User: The target is a restriction endonuclease type IV Mrr domain-containing protein from Actinomycetes.

Target sequence: MSNSAWVVRSGRYGKRDEWAIENGYSGGGWRDVADLTEARSREDVERIVAEAYPADSAGARTNAVAQLWALRGRISPGDLLVMPMKTNREIALGRVTSGYRYLDSEDRDQRHVVEVEWLRQVPRSAIKQDLLYTLGSALTIFSPSRNNAVARLEHVLATGEDVGSATMPSARQPAPTAHTADSPTDVVDEPESQPDIADIAQDQISSKIAEEFSGHGFAHLVAALLEAEGFDVDEAPPGADGGIDITAGRGLLGVESPKLIVQVKTGQVASEVVAQLNGLVSTHGADYGLLATWAGLSKPARDAVKHQRFRVKVWDSTDVVDAVLRNYEKLPEDITERLPLRRVWMLKD

Starting minibinder: GKRKINVNIELTLTAINGKKVIIELPYEYEASPDELDELFLQILNDAFEDLDSLTYQLSLKGIRISPEEYQKAVQEIMDRAAKIIEQLRKEQ

Predicted structure:
């Protein structure tokens, strides 16, 4: 029997990200809500919420009750727990190990929790755009239902990768729409702030890169980025060896420091790859190994990079996207045609 | 038992340039009386996801919704979903 899946956020700006991971918790917030331990029904939670928020609208209180009842009475041991993180653009996945607990914490935002065994963290780029939209809801606590989300998130927990939706043919329903009333007025372009707009835009760019620059194409993008950063780059020809290597250097003839040996991987990188790259740096007399990995590092590989001090640098998908944005005007036309971007100003949250 | 529940939330917002923006959020669900809190959260999650996607797509076309209008939309969605759920509870 499959368990439920829950998305539980870590507070505005991710202020509970590190605390949640380090201590094995999920939840928090609702600082004015009293201990729910003795609330054994939805009606009990409703009563306590009404006491905490007497000035809130009926809609706001109903929303708080539904989410807090999920925490108190519905989230159960064995359920999948998913925490989108703001501090590092990763998604943490784990298993619930307790029912509701009320912690005696000096931080009032760290009291309403469930215990979680955190098992995996993946970059947002490891998850397809449709699922990222589902995870990007404004709710603090919800159970995702669209796009086969539960099965896909279970797969991400197991493998570190989202294989995408198996979209079933279904009867069509009216789709959500937005339109303007008929008006001849020109639109004056002004920046505006909206929650998660920057994440949405960056996720869309990341998804487009993953579609357009897979395999050999990803190595070409990385090479172009290094050239835009001022390196003289020698990209290995495509081969059947399953890996793509780049060498890069500075100065006349491309032989001055920093000198790089670059390996490019689209899948999640295991610790053996880190060790191999470190050896190549030594063998070739380079200054650094650069590991460009779209799906990021496994936990052992992450640990290996920490413990193999000094010579291995990592570009995950966030680093690649940042490099694209920083260097876009210098990228060759064959790349910019496949990745059409424009700059806009946006207000900050 | 489970029953079909049709939800239609229509929002009228004013863009920064003065244009009226009409957003339609139609949904169909199946839920039993014991699932009404879950249904409420499903309605909110779907509506917030669609609001974010649609306002982003509008912004790409130069049609911008202010933070204040966005928060008005969020509140309207919560209020309408709460009324739908309240009515469903009364029918039990």
């Amino acid at each position: 029997m499959s368990n439920s899946a829950w998305v539980v956020r870590s507070g505005r700006y991710g202020k509970r990200d590190e605390w949640a991971i380090e201590n094995g918790y999920s939840g928090g917030g609702w600082r004015d809500v009293a201990d729910l331990t003795e609330a054994r029904s939805r009606e009990d939670v409703e009563r306590i919420v009404a006491e905490a928020y007497p000035a809130d609208s009926a809609g706001a209180r109903t929303n708080a009750v539904a989410q807090l009842w999920a925490l108190r009475g519905r989230i159960s041991p064995g359920d999948l727990l998913v925490m989108p993180m703001k501090t590092n653009r990763e998604i943490a996945l784990g298993r619930v190990t307790s029912g509701y607990r009320y912690l005696d914490s000096e931080d009032r935002d760290q009291r309403h929790v469930v215990e979680v065994e955190w098992l995996r963290q993946v970059p947002r780029s490891a998850i397809k755009q449709d699922l990222l939209y589902t995870l990007g809801s404004a709710l603090t606590i919800f159970s995702p239902s669209r796009n086969n989300a539960v099965a896909r998130l279970e797969h991400v927990l197991a493998t570190g990768e989202d294989v995408g939706s198996a979209t079933m043919p279904s009867a069509r329903q009216p789709a959500p729409t937005a339109h303007t009333a008929d008006s001849p007025t020109d639109v004056v372009d002004e920046p505006e702030s909206q929650p998660d707009i920057a994440d949405i835009a960056q996720d869309q760019i990341s998804s487009k890169i993953a579609e357009e620059f897979s395999g050999h194409g990803f190595a070409h993008l990385v090479a172009a980025l290094l050239e835009a950063e001022g390196f003289d780059v020698d990209e290995a020809p495509p081969g059947a060896d399953g890996g793509i290597d780049i060498t890069a250097g500075r100065g006349l003839l491309g032989v001055e420091s920093p000198k790089l040996i670059v390996q490019v991987k689209t899948g999640q990188v295991a610790s053996e790859v880190v060790a191999q790259l470190n050896g190549l740096v030594s063998t070739h007399g380079a200054d650094y190994g650069l590991l460009a990995t779209w799906a990021g590092l496994s936990k052992p590989a992450r640990d290996a990079v920490k413990h193999q001090r000094f010579r291995v640098k990592v570009w995950d998908s966030t680093d690649v996207v940042d490099a694209v944005l920083r260097n876009y005007e210098k990228l060759p036309e064959d790349i910019t045609e496949r990745l059409p971007l424009r700059r806009v100003w946006m207000l900050k949250d | 038992g489970k029953r079909k529940i049709n939800v239609n939330i229509e929002l009228t917002l004013t863009a920064i340039n003065g244009k009226k923006v009409i957003i339609e959020l139609p949904y169909e669900y199946e839920a039993s009386p014991d699932e009404l809190d879950e249904l409420f959260l499903q309605i909110l999650n779907d509506a917030f996801e669609d609001l974010d996607s649609l306002t982003y797509q509008l912004s790409l076309k130069g049609i911008r919704i202010s933070p204040e209008e966005y928060q008005k939309a969020v509140q309207e969605i919560m209020d309408r979903a709460a009324k739908i759920i309240e009515q469903l509870r009364k029918e039990q």

Model: Every structure and effect described here is a prediction, and none rests on binding measurements.

User: The first candidate changes binder valine 21 to isoleucine, glutamate 28 to arginine, phenylalanine 48 to valine and aspartate 52 to glycine. What happens?

Model: The first two sit in strand 2 and the others in helix 1, with no known partners because the starting design has no reliable placement on the target. The prediction is essentially unchanged. Placement stays uncertain, and the starting design remains the current lead.

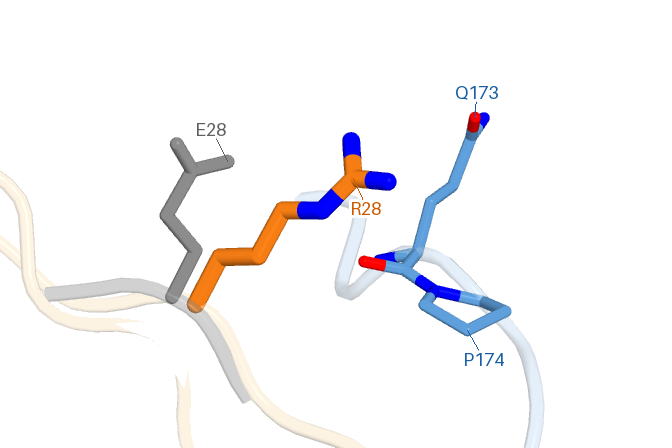
Glutamate 28 to arginine near target Gln173 and Pro174, with the old side chain gray, the new one orange and target residues blue. In every panel, a dashed line is a polar contact in that particular model; the text goes by what most predictions agree on, which may be fewer bonds.

User: What about tyrosine 56 to serine?

Model: This helix 1 tyrosine has no dependable contacts either. The candidate comes out level in the prediction and is set aside. Removing the ring leaves the binder just as unsettled.

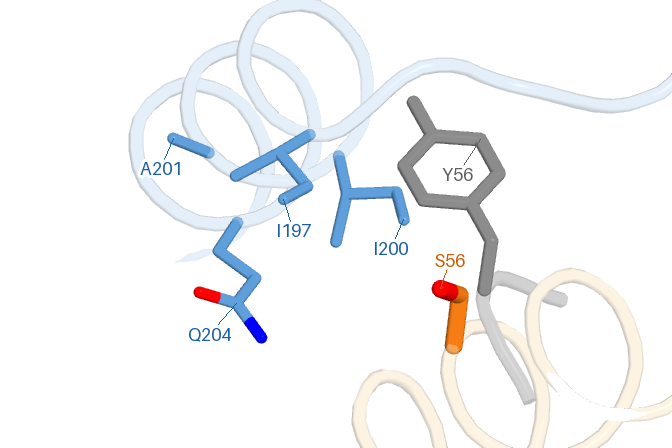
Tyrosine 56 to serine, with target Ile197, Ile200, Ala201 and Gln204.

User: And proline 26 to asparagine, phenylalanine 40 to methionine, phenylalanine 48 to methionine and threonine 55 to valine?

Model: Binder Pro26 is in strand 2 and the rest in helix 1, all without established partners. Together the edits are predicted to diminish binding, so they are dropped. With no trustworthy placement, contacts cannot explain why.

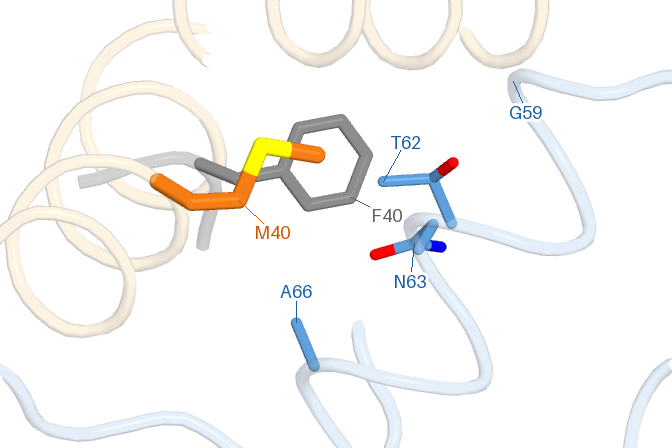
Phenylalanine 40 to methionine, with target Gly59, Thr62, Asn63 and Ala66.

User: What does valine 74 to arginine do?

Model: Binder Val74 lies in helix 2, its contacts likewise unknown. The modelled interface improves, making this the current lead. The binder now takes a defined position, yet its Arg74 makes no consistent contact with the target, so the benefit may be indirect.

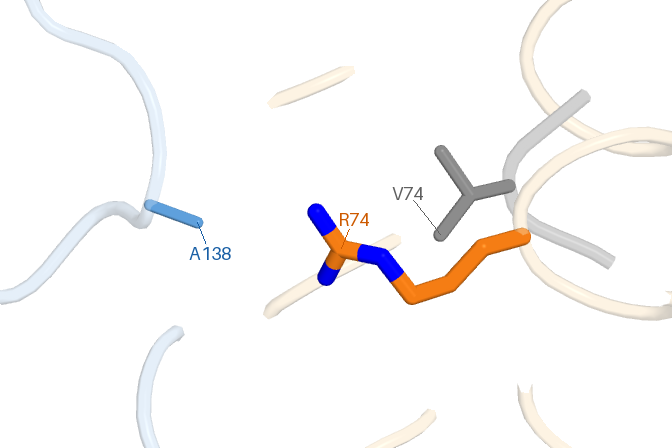
Valine 74 to arginine, with target Ala138.

User: From there, lysine 20 to leucine?

Model: Binder Lys20, in strand 2, forms a backbone-to-backbone hydrogen bond with target Ala181. Predicted binding holds steady, and the current lead stays. The binder shifts, but leucine keeps that bond, which probably explains the tolerance: it needs no particular side chain.

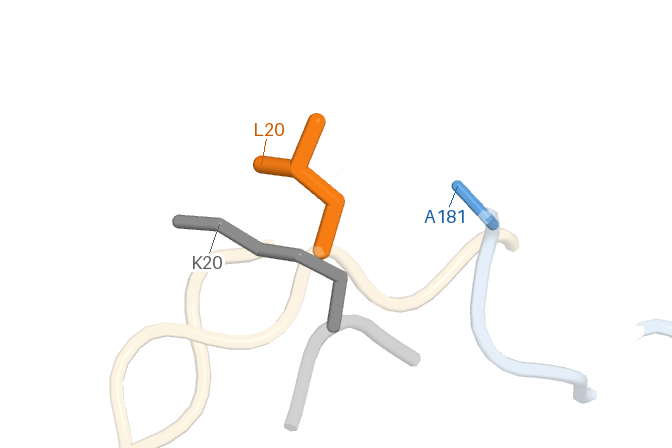
Lysine 20 to leucine, with target Ala181.

User: How about glutamate 38 to tyrosine with glutamine 75 to leucine?

Model: Binder Glu38, in helix 1, lies against target Arg74 and forms a salt bridge with it, while binder Gln75, in helix 2, hydrogen bonds to target Ser57. This candidate comes out behind in the prediction and is discarded. Its placement becomes uncertain. Tyrosine lacks the charge and leucine cannot hydrogen bond through its side chain, so either loss could be responsible.

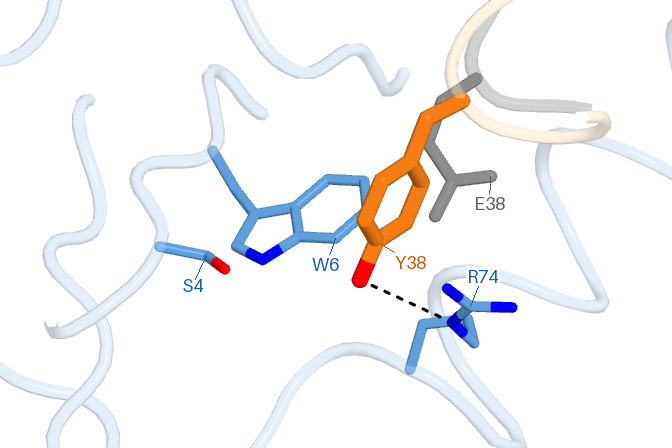
Glutamate 38 to tyrosine, with target Ser4, Trp6 and Arg74.

User: And leucine 41 to glutamate with lysine 61 to alanine?

Model: Both are in helix 1. Binder Leu41 nestles against target Ala66, Gln67 and Leu139, and binder Lys61 against target Val188. The modelled interface deteriorates sharply, and the pair is rejected. No reliable placement survives. Burying a charge in a largely nonpolar patch is a likely cause, though the shorter alanine may also cost packing.

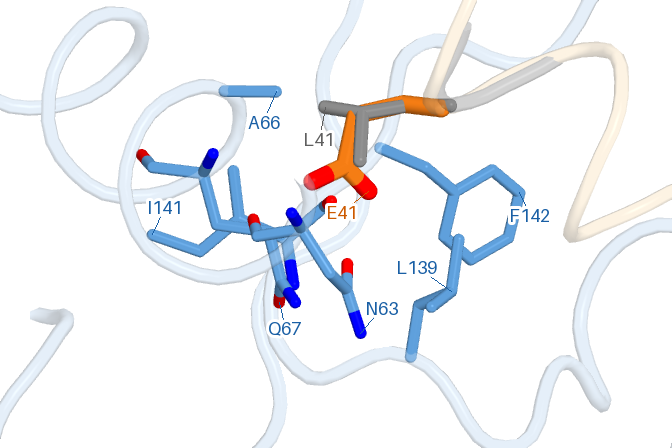
Leucine 41 to glutamate, overlaid on the earlier design's pose, with target Ala66, Gln67, Leu139 and Phe142.

User: What about aspartate 79 to glutamate?

Model: Binder Asp79, in helix 2, only grazes target Ser57 and Gly59. The edit is predicted to boost binding and joins the current lead. Glutamate hydrogen bonds to target Ser57 and the backbone of target Gly59. Its extra methylene apparently brings the same charged group within reach.

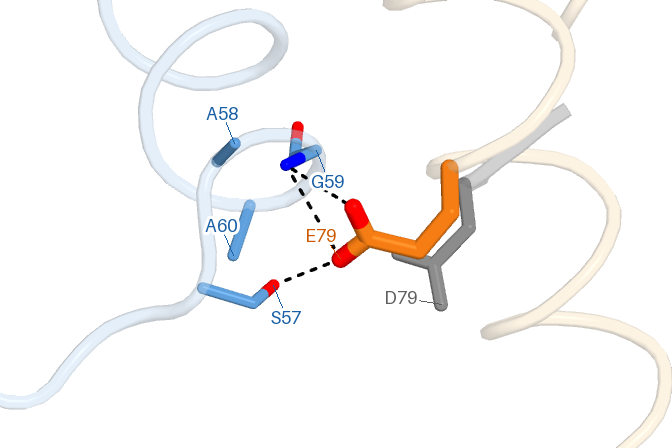
Aspartate 79 to glutamate, with target Ser57, Ala58, Gly59 and Ala60.

User: Next door, methionine 78 to glutamate?

Model: Binder Met78 rests on target Gly59, Ala60 and Asn63. Glutamate comes out ahead in the prediction and is kept. It preserves those contacts and adds a hydrogen bond to target Asn63, although binder Gln75 loses its bond to target Ser57. A similar length with a polar tip seems to suit this spot.

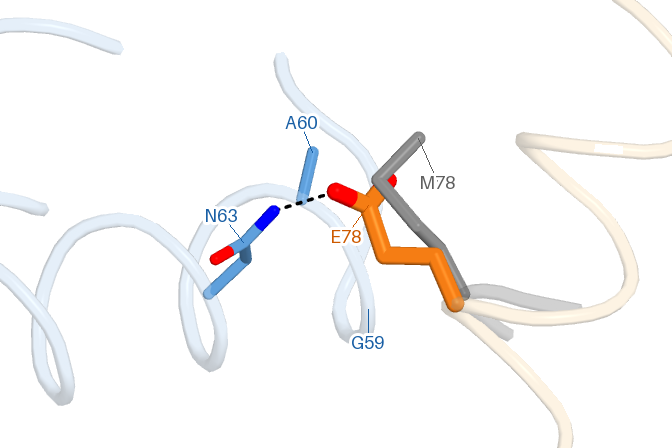
Methionine 78 to glutamate, with target Gly59, Ala60 and Asn63.

User: Asparagine 45 to threonine and aspartate 52 to threonine?

Model: In helix 1, binder Asn45 hydrogen bonds to target Ser137 and touches both it and Phe142, while binder Asp52 has no lasting partner. The prediction hardly moves, so neither edit is kept. The binder shifts, its Thr45 keeps the packing without the bond, and its Thr52 meets target Pro195. Loss and gain may cancel.

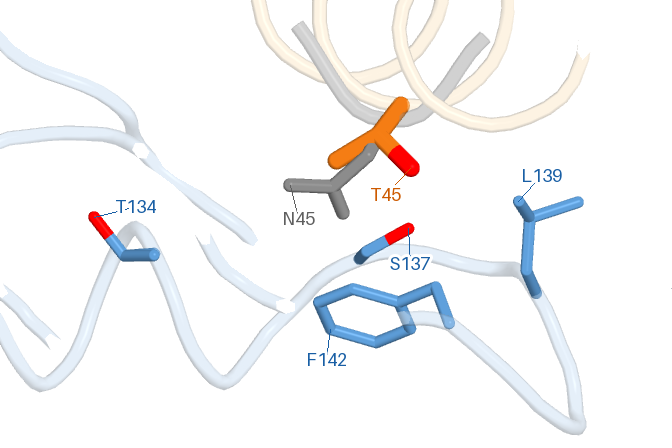
Asparagine 45 to threonine, with target Thr134, Ser137, Leu139 and Phe142.

User: Tyrosine 56 to phenylalanine and arginine 64 to aspartate?

Model: Neither binder Tyr56 nor Arg64, in a loop, touches the target consistently. The candidate comes out far behind in the prediction and is dropped. Its placement is no longer dependable, which the contacts do not explain. Reversing a charge is the larger chemical change, but the edits cannot be separated.

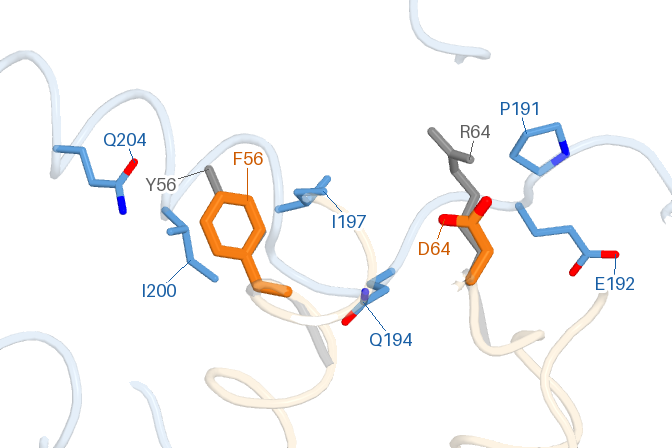
Tyrosine 56 to phenylalanine and arginine 64 to aspartate, overlaid on the earlier design's pose, with target Pro191, Glu192, Gln194 and Ile197.

User: What about glutamine 42 to asparagine with asparagine 45 to glutamine?

Model: Binder Gln42, in helix 1, touches and hydrogen bonds to target Ser145, and binder Asn45 still engages target Ser137 and Phe142. The modelled interface improves, and both edits carry forward. Binder Asn42 merely brushes target Ser143 and Ser145, whereas binder Gln45 retains both partners and adds a hydrogen bond to the backbone of target Thr134. Glutamine's longer reach may help, though it is not tested alone.

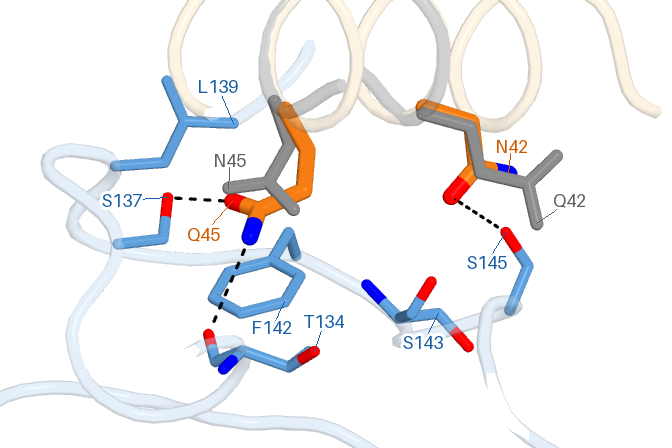
Asparagine 45 to glutamine and glutamine 42 to asparagine, with target Thr134, Ser137, Phe142, Ser143 and Ser145.

User: Phenylalanine 48 to tryptophan and glutamate 49 to glutamine?

Model: Further along helix 1, binder Phe48 leans on target Leu139. Binder Glu49 touches target Tyr133, bonds to it through its own backbone, and forms a salt bridge with target Arg146. The pair is predicted to boost binding and enters the current lead.

Binder Trp48 stays on target Leu139. Binder Gln49 gives up the salt bridge, bonds to the backbone of target Tyr133 and reaches target Pro195. As the binder shifts, its Asn42 and Asp50 gain hydrogen bonds to the target's Ser143 backbone and Tyr133, respectively. Its Tyr56 meets target Ile197, while its Ile23 leaves target Ala178. The gain plausibly reflects this wider reseating.

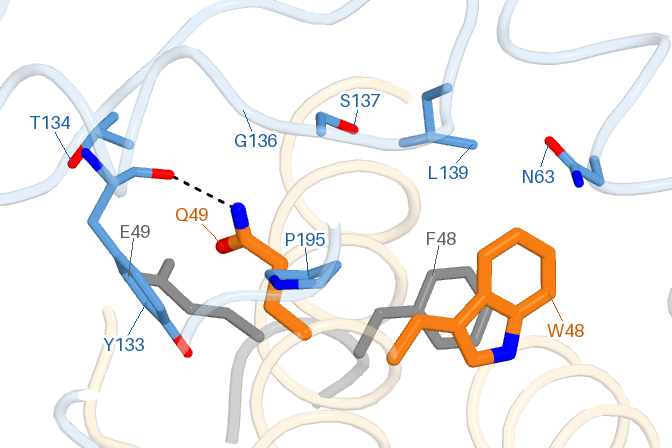
Glutamate 49 to glutamine and phenylalanine 48 to tryptophan, with target Tyr133, Gly136, Leu139 and Pro195.

User: How about threonine 12 to asparagine, leucine 25 to phenylalanine, aspartate 52 to glutamate and arginine 64 to tyrosine?

Model: Binder Thr12, in strand 1, and Arg64 have no regular partners. Binder Leu25, in strand 2, skims target Pro176, and binder Asp52 now touches target Pro195. The four come out ahead in the prediction and are all kept.

Their own contacts do not explain this: positions 12, 25 and 64 gain nothing, and binder Glu52 sits near the like-charged target Asp349. Elsewhere, binder Ile23 regains target Ala178, and the backbone of binder Glu28 bonds to target Gln173. Binder Gln45 picks up target Ala138 but loses its packing against target Ser137 and its bond to target Thr134. A better-seated strand may be the reason.

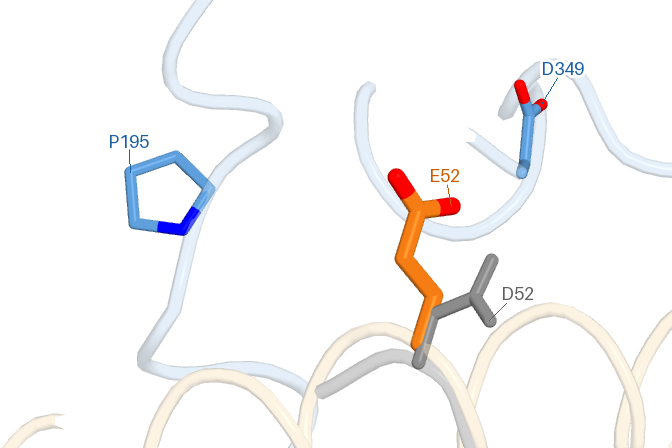
Aspartate 52 to glutamate, with target Pro195 and Asp349.

User: And glutamine 57 to leucine with glutamate 78 to aspartate?

Model: Binder Gln57, in helix 1, contacts target Val188 and bonds to the backbone of target Glu190. Binder Glu78 covers target Gly59, Ala60 and Asn63, bonding to the last. Here the modelled interface deteriorates greatly, so the current lead stands.

Binder Leu57 holds no contact, and binder Asp78 keeps only target Asn63. Binder Glu79 loses both its hydrogen bonds, and binder Asp37 leaves target Ala66. Lost polarity at 57, lost reach at 78, or both could be responsible.

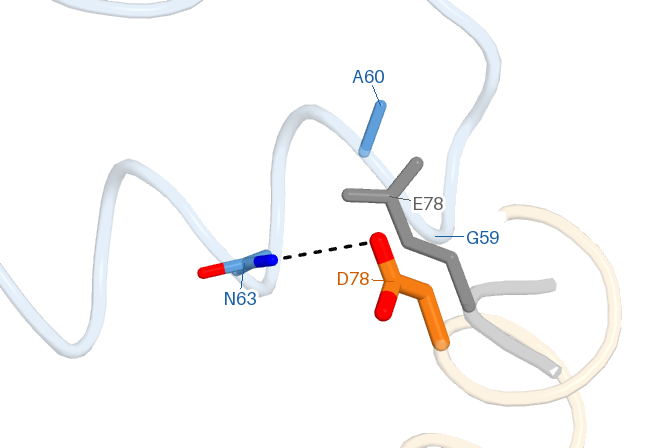
Glutamate 78 to aspartate, with target Gly59, Ala60 and Asn63.

User: Which design is best overall?

Model: The candidate that brought in binder Asn12, Phe25, Glu52 and Tyr64. It also carries Asn42, Gln45, Trp48, Gln49, Arg74, Glu78 and Glu79. It comes out far ahead of the start in the prediction, with a confidently modelled interface.

Final sequence: GKRKINVNIELNLTAINGKKVIIEFPYEYEASPDELDELFLNILQDAWQDLESLTYQLSLKGIYISPEEYQKARQEIEERAAKIIEQLRKEQ

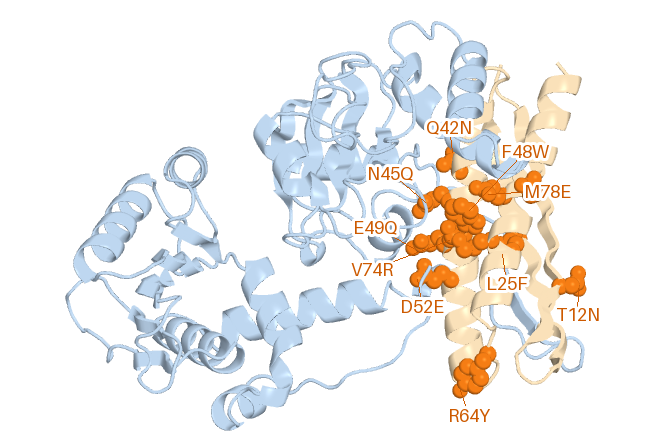
The final complex, with the target pale blue, the binder pale orange and side chains that differ from the start as orange spheres.

User: What does this target want from a binder?

Model: The predictions favor a strand whose positions 20, 22 and 24 pair backbones with target Ala181, His179 and Thr177. Beside it, they favor a helix with nonpolar Phe40, Leu41, Leu44 and Trp48 against the target patch around Ala66 and Leu139, and with Leu54 and Leu58 against target Ala178.

Around that core, binder acids at 37, 38, 46 and 50 meet target Arg42, Arg74 and Arg146, and binder Lys61 meets target Asp186. Glutamines at binder 45, 49 and 57 bond to target backbone. The clearest single-edit contact gains come from glutamates at binder 78 and 79, reaching target Asn63, Ser57 and Gly59. Arginine at binder 74 is also favored, without an evident partner.

The predictions argue against a charge at binder 41, losing the acid at 38, an acid at 64, a nonpolar residue at 57 and a shorter side chain at 78. Each appears only alongside another edit, so these cautions are provisional.